Side-chain replacements in a minibinder against a Burkholderiales RND transporter

The binder covers a surface of the RND transporter made of several strands and their adjoining loops, where methionine, valine and phenylalanine lie among polar and charged side chains. The binder has 85 residues and meets this surface mainly through helices 2 and 3. All structures and effects on binding described here come from computation, not laboratory measurement.

Target sequence: MKKLLTALSATLLAAAAFAQAALPAVEGEVRKIDTDAKKITLEHGDIPNLEMTGMTMVFRVKDPELLSKVKPGDKVRFTADKVDGALTVLSIEPEPAS

Starting binder: SLEEKVRRVLSHFPEAELEGERRERFSLLRDNLELLAEQLRGSPNKRDIKRVARMVLRDFRDEGFITAAQFRELDRKYLGGSDDQ

The two are predicted to dock like this:
Amino acid sequence: MKKLLTALSATLLAAAAFAQAALPAVEGEVRKIDTDAKKITLEHGDIPNLEMTGMTMVFRVKDPELLSKVKPGDKVRFTADKVDGALTVLSIEPEPAS
Amino acid sequence: SLEEKVRRVLSHFPEAELEGERRERFSLLRDNLELLAEQLRGSPNKRDIKRVARMVLRDFRDEGFITAAQFRELDRKYLGGSDDQ
Repeated sequence: MKKLLTALSATLLAAAAFAQAALPAVEGEVRKIDTDAKKITLEHGDIPNLEMTGMTMVFRVKDPELLSKVKPGDKVRFTADKVDGALTVLSIEPEPAS
Repeated sequence: SLEEKVRRVLSHFPEAELEGERRERFSLLRDNLELLAEQLRGSPNKRDIKRVARMVLRDFRDEGFITAAQFRELDRKYLGGSDDQ
């Protein structure tokens, strides 16, 4: 009952902490922004944590500062989840041009 | 069409009487149903579009924006067909 069991527990906690830090980043393109209603329309790729494949959806944005970083037509990388039962963008950044 | 039926069903809901979070929720769900209905006509991944549309309709029902009967009619007629073909 030994130190081996303790080491396994500590390892699992560390791995869980790393996994908690990131939702999968999703590629998309901004189709529309409504800052007054705090909504953004994204044509997006697969969103694994929401079990969604590529489509176009409207997301709520709780932090309006996120909308100031982007404009219609921008290629973006973003994270999203269902927050309080609503599809919500949690982070978004313009994707650098290559 | 799903677009026309959704518009007709939602036209009887008094959105202007909603306030705050519920009004924002209604608007978000409505916008998404309209986008998904449009995409059903043009998307190669119709199965996935239908699954997400059902999720949005279920949210409408759970919020009380549509009745359970309205949800079942829309789902059966437009979304609940076979995933095959």

Each variant is made from, and compared with, the best design so far, called the template. Replacements are always in the binder, and target residues are identified as such.

The first variant combines R25V, S27A and N32F. R25 hydrogen-bonds to the backbone of target D84, and S27 to target K39. N32 lies against target M57 and V58 and bonds to the V58 backbone. Introduced together, the replacements severely impair predicted binding, and the variant cannot be placed reliably on the target. None of the new side chains can make these hydrogen bonds, which may explain the loss.

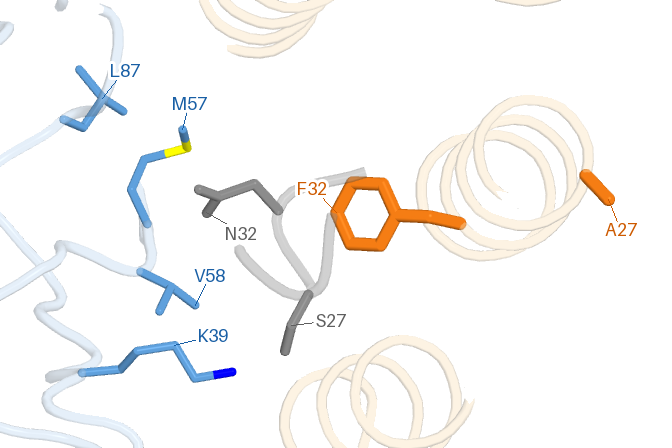
N32F and S27A overlaid on the earlier pose near target K39, M57 and V58, with old side chains gray, new ones orange and target residues blue. Dashes in these pictures mark polar contacts in a single prediction; the text counts only contacts that most of the models share.

R25S and N45Y replace residues that hydrogen-bond to the target D84 backbone and target T53, respectively. In the evaluation, they neither help nor hurt predicted binding. S25 bonds to target R60 instead, while Y45 has no stable partner. Both original bonds appear dispensable.

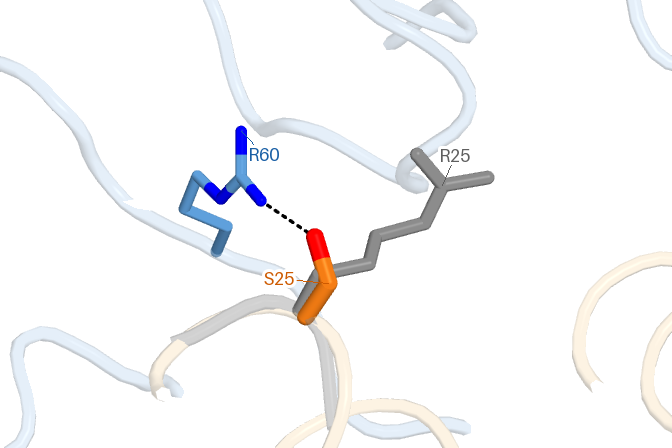
R25S near target R60, with the old binder overlaid on the new pose.

R25Q, L35T and D48N alter the bond to target D84, packing against target T56 and M57, and a hydrogen bond to target T53. Under these replacements, predicted affinity hardly moves. Q25 and T35 only graze target D84 and T56, and N48 rests on target T53, which loses its bonds to positions 45 and 48. A new contact between binder L28 and target A86 may compensate.

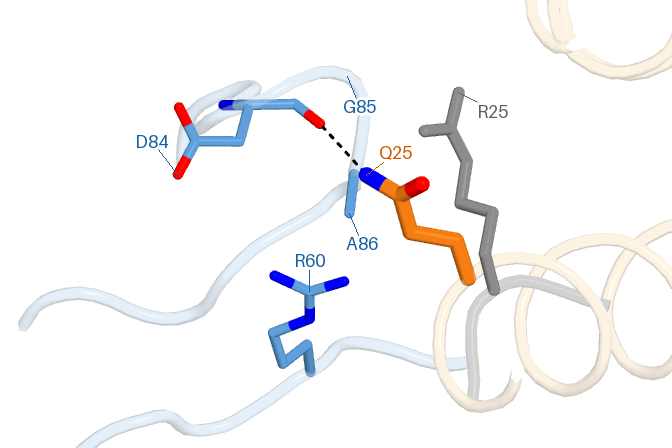
R25Q beside target R60, D84, G85 and A86.

D48L and M55I replace the aspartate bonded to target T53 and a binder methionine that brushes target K82. The computed effect is unfavorable. L48 still lies against target T53 and I55 remains marginal, but the T53 bonds and the contact of binder V52 with target M52 disappear. The previous variant tolerates losing those bonds, so the cause may be leucine's shape or the branched I55.

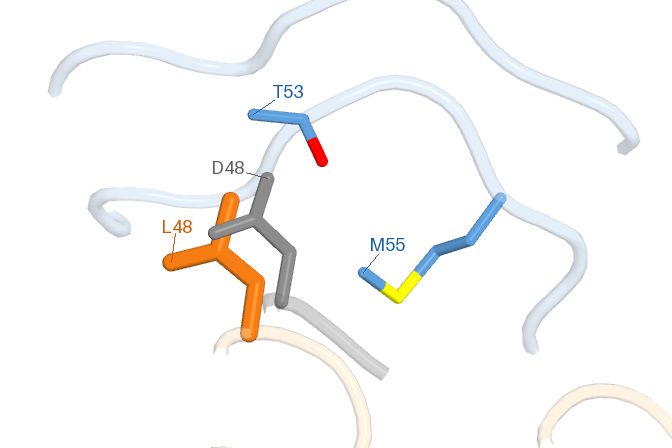
D48L beside target T53 and M55.

L28P, D31E and L35A all fall in helix 2. L28 packs against target K39, V58 and F59, D31 forms a salt bridge with target K39, and L35 covers target T56 and M57. This variant loses to the template in predicted binding. E31 keeps the salt bridge, but P28 retains only target K39 and A35 scarcely reaches target T56. Reduced nonpolar contact and proline's strain on the helix are plausible causes.

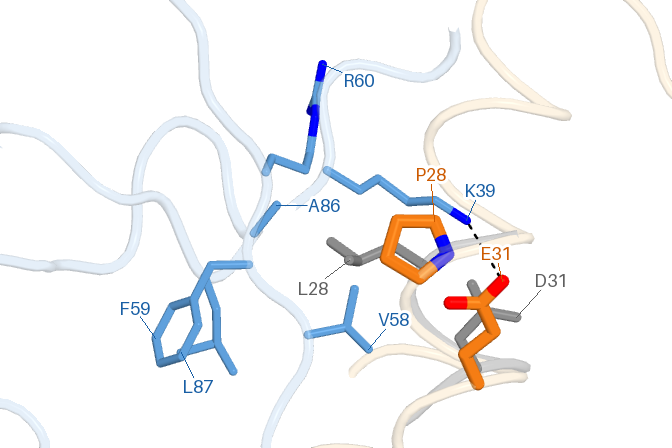
L28P and D31E near target K39, V58, F59 and R60.

L35I and N45K change the leucine on target T56 and M57 and the asparagine bonded to target T53. Binding is expected to become neither stronger nor weaker. I35 settles against target T56 and V58, and K45 finds no lasting partner. Binder L28 gains target A86 while I49 loses target M55, suggesting an even exchange of packing.

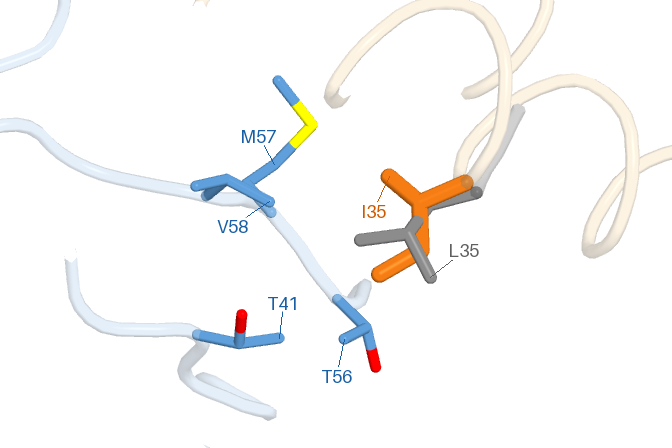
L35I beside target T41, T56, M57 and V58.

V6I in helix 1 and F60L in helix 3 replace residues with no persistent target contact. Together they improve predicted binding, and this variant becomes the template. Neither new residue engages the target, so contacts do not explain the gain. Better packing within the binder is possible, but neither replacement can be credited alone.

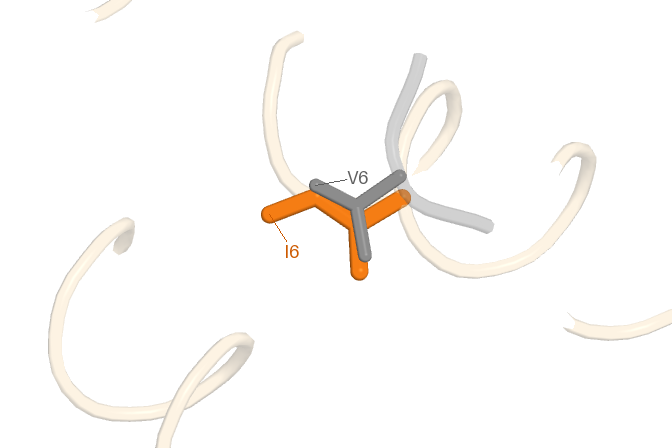
V6I, with no target residue close enough to draw.

E21Y, N32W and Q39I replace a salt bridge to target R60 and two amides that bond to the target backbone, at V58 and T56 respectively. Evaluated together, they hurt predicted binding badly, leaving no dependable pose. As with F32, an aromatic ring probably fits poorly where asparagine meets the strand, although the accompanying replacements could contribute in both cases.

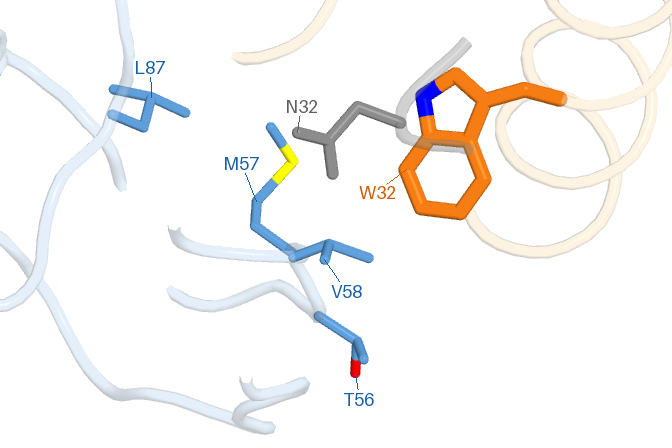
N32W overlaid on the earlier pose near target T56, M57, V58 and L87.

L36K and R51Y replace a leucine resting on target M57 and an arginine bonded to the backbone of target E51. Predicted affinity moves sharply downward. K36 bonds to the target T56 backbone, and Y51 lies on target M52 and M55. Binder E24 gains target R60 and L28 gains target L87, but Q39, N45 and D48 lose their hydrogen bonds. Lysine may suit the methionine surface poorly and displace Q39, though Y51 could share responsibility.

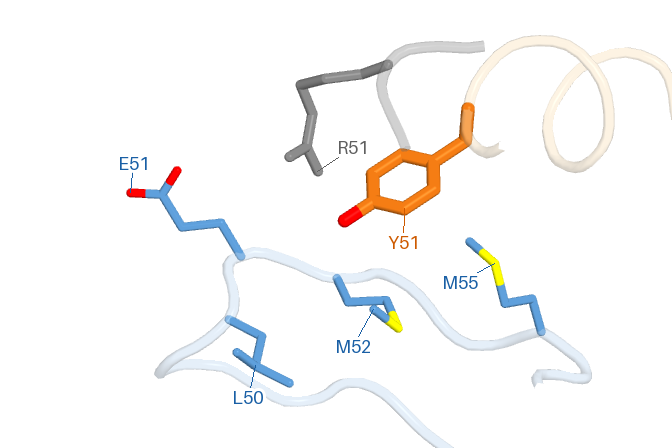
R51Y beside target L50, E51, M52 and M55.

K5Q changes a residue without steady target contact, and D48G removes the side chain bonded to target T53. The pair has essentially no computed effect. G48 only skims target T53 and M55, while binder M55 gains target L87 and L35 loses target T56. The aspartate thus seems unnecessary.

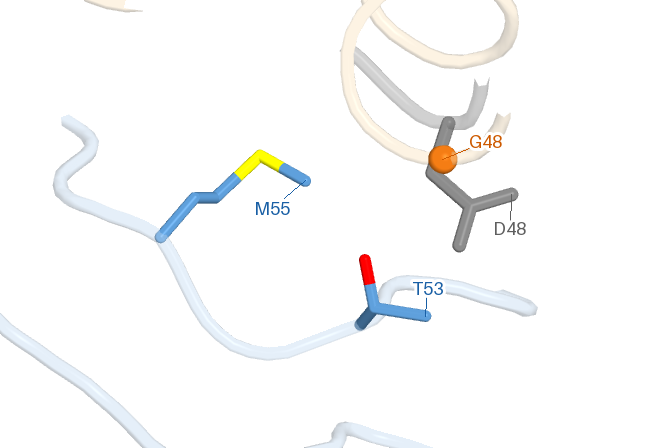
D48G near target T53 and M55.

R25T, L36F and I49V replace residues that bond to target D84, pack against target M57 and lightly touch target M55, respectively. The variant ranks below the template in predicted binding. T25 bonds to target R60, F36 stays on target M57 and V49 contacts target M55, while N45 loses its bond to target T53. These contacts offer no clear explanation, although phenylalanine may be too bulky here.

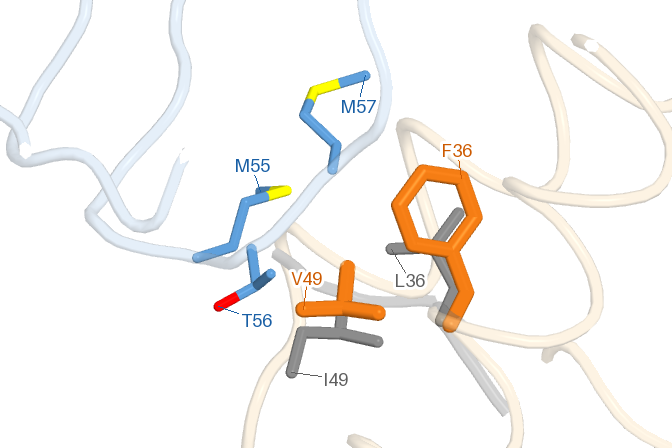
L36F and I49V beside target M55, T56 and M57.

K5Q and G42T alter positions that make no sustained contact with the target. The likely effect is that binding stays about the same. Q5 and T42 also remain unengaged, which presumably accounts for the tolerance.

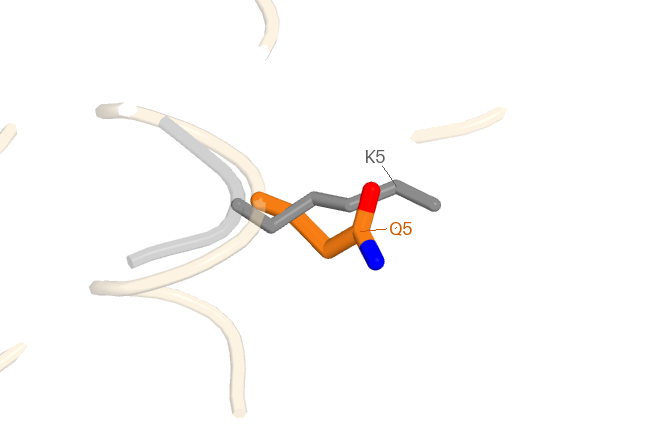
K5Q, with no target residue within drawing range.

E34F, D48G and V52A replace a glutamate without a stable target partner, the aspartate on target T53, and a valine against target M52, M55 and M57. Introduced together, they improve predicted binding and give the new template. F34 has no steady target contact, G48 grazes target T53 and M55, and A52 keeps only target M55. Binder M55 now packs against target K82 and L87, while R51 loses its backbone bond. Smaller side chains may let helix 3 settle differently, or F34 may stabilize the binder. D48G was neutral alongside K5Q, so it is probably insufficient alone.

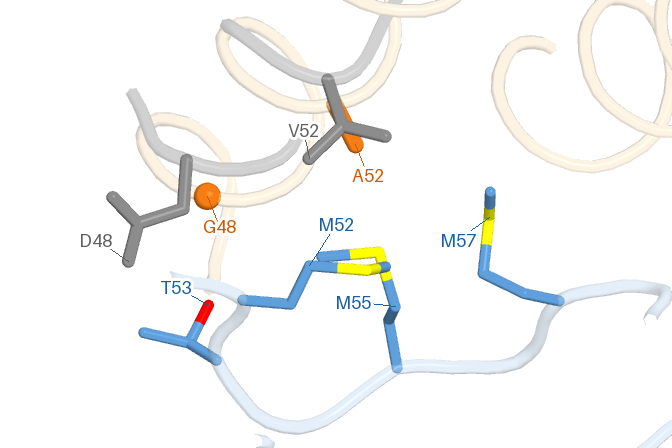
V52A and D48G near target M52, T53, M55 and M57.

R25K changes the arginine bonded to the target D84 backbone, and A52V reverses the alanine on target M55. Evaluation shows neither help nor harm to predicted binding. K25 keeps the bond and V52 regains target M52 and M57, while binder L28 gains target A86 and binder M55 loses target K82. Alanine at 52 therefore seems inessential to the preceding gain.

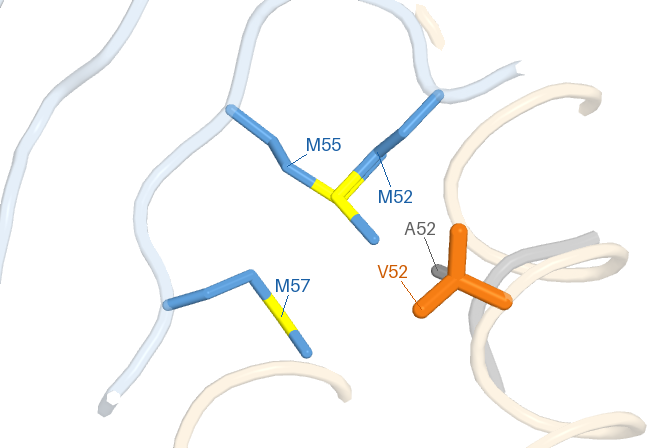
A52V beside target M52, M55 and M57.

K5Q, H12Q and L74I affect residues in helices 1 and 4 that lack regular target contact. Under these replacements, computed affinity holds roughly level. The new side chains are likewise unengaged and probably leave the fold intact.

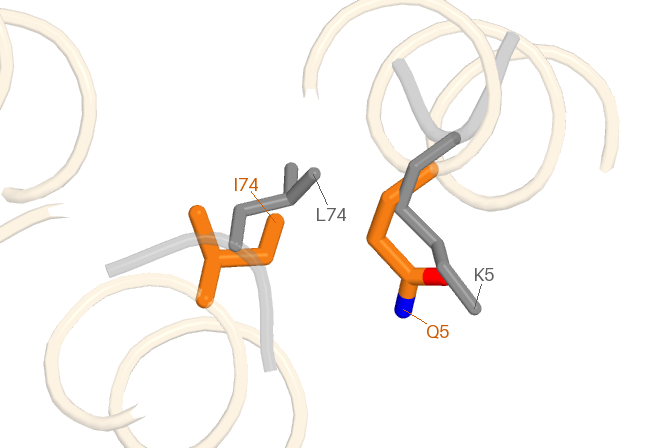
K5Q and L74I, with no target residue near enough to show.

L28I and D31N modify the packing against target K39, V58 and F59 and the salt bridge to target K39. The predicted effect is negligible. I28 trades target F59 for R60, N31 only brushes target K39 and V58, and binder L35 loses target T56. Nonpolar bulk at 28 may matter more than charge at 31.

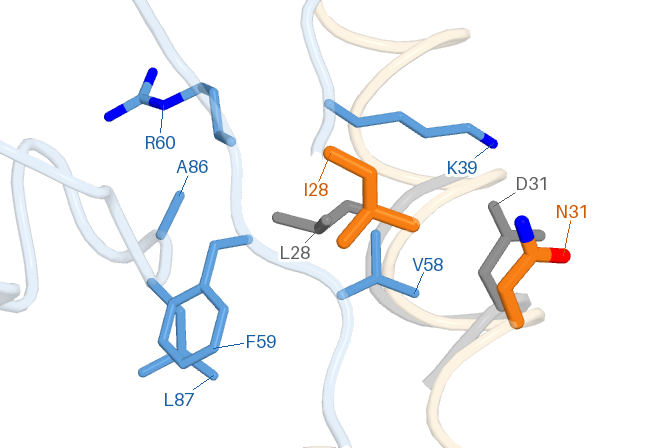
L28I and D31N near target K39, V58, F59 and R60.

H12Q, G42T and Q85D replace residues with no consistent target partner. The combination is neutral for predicted binding. None of the new residues gains a partner, suggesting that these positions have little influence on the interface.

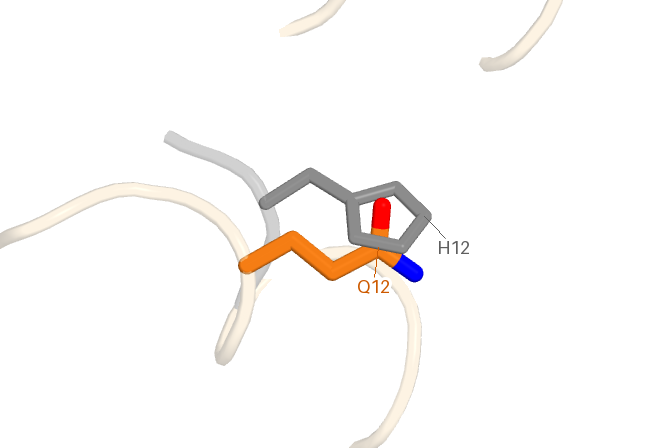
H12Q, with no target residue close enough to appear.

The best design overall carries V6I, E34F, D48G, V52A and F60L. It is predicted to bind better than the starting binder, with a confidently modelled interface.

Final binder: SLEEKIRRVLSHFPEAELEGERRERFSLLRDNLFLLAEQLRGSPNKRGIKRAARMVLRDLRDEGFITAAQFRELDRKYLGGSDDQ

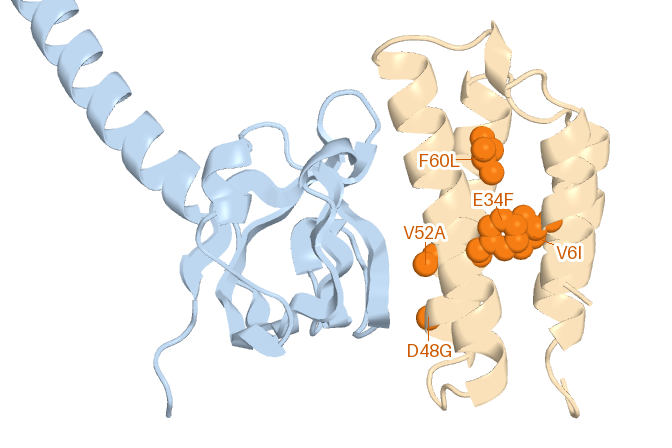
The final complex, with the target pale blue, the binder pale orange and side chains that differ from the start as orange spheres.

For this target, the predictions favor a helix 2 that follows the strand from target T56 to F59, with aliphatic side chains at binder 28, 35 and 36 and amides at 32 and 39 bonded to the target backbone. Isoleucine serves at 28 or 35, and threonine is also tolerated at 35. Binder E21, S27, D31 and D59 meet the basic target residues R60, K39 and K82, although the charge at 31 appears optional. In helix 3, the favored arrangement places I49 and a small nonpolar residue at 52 on target M55, glycine at 48, and binder M55 against target K82 and L87. Positions 25 and 45 accept several polar residues, and I6, L60 and F34 belong to the improved combinations despite lacking steady target contacts.

The predictions argue against aromatics at 32, proline at 28, lysine or phenylalanine at 36, and removing several helix 2 hydrogen bonds at once. Each warning is an inference from variants carrying multiple replacements.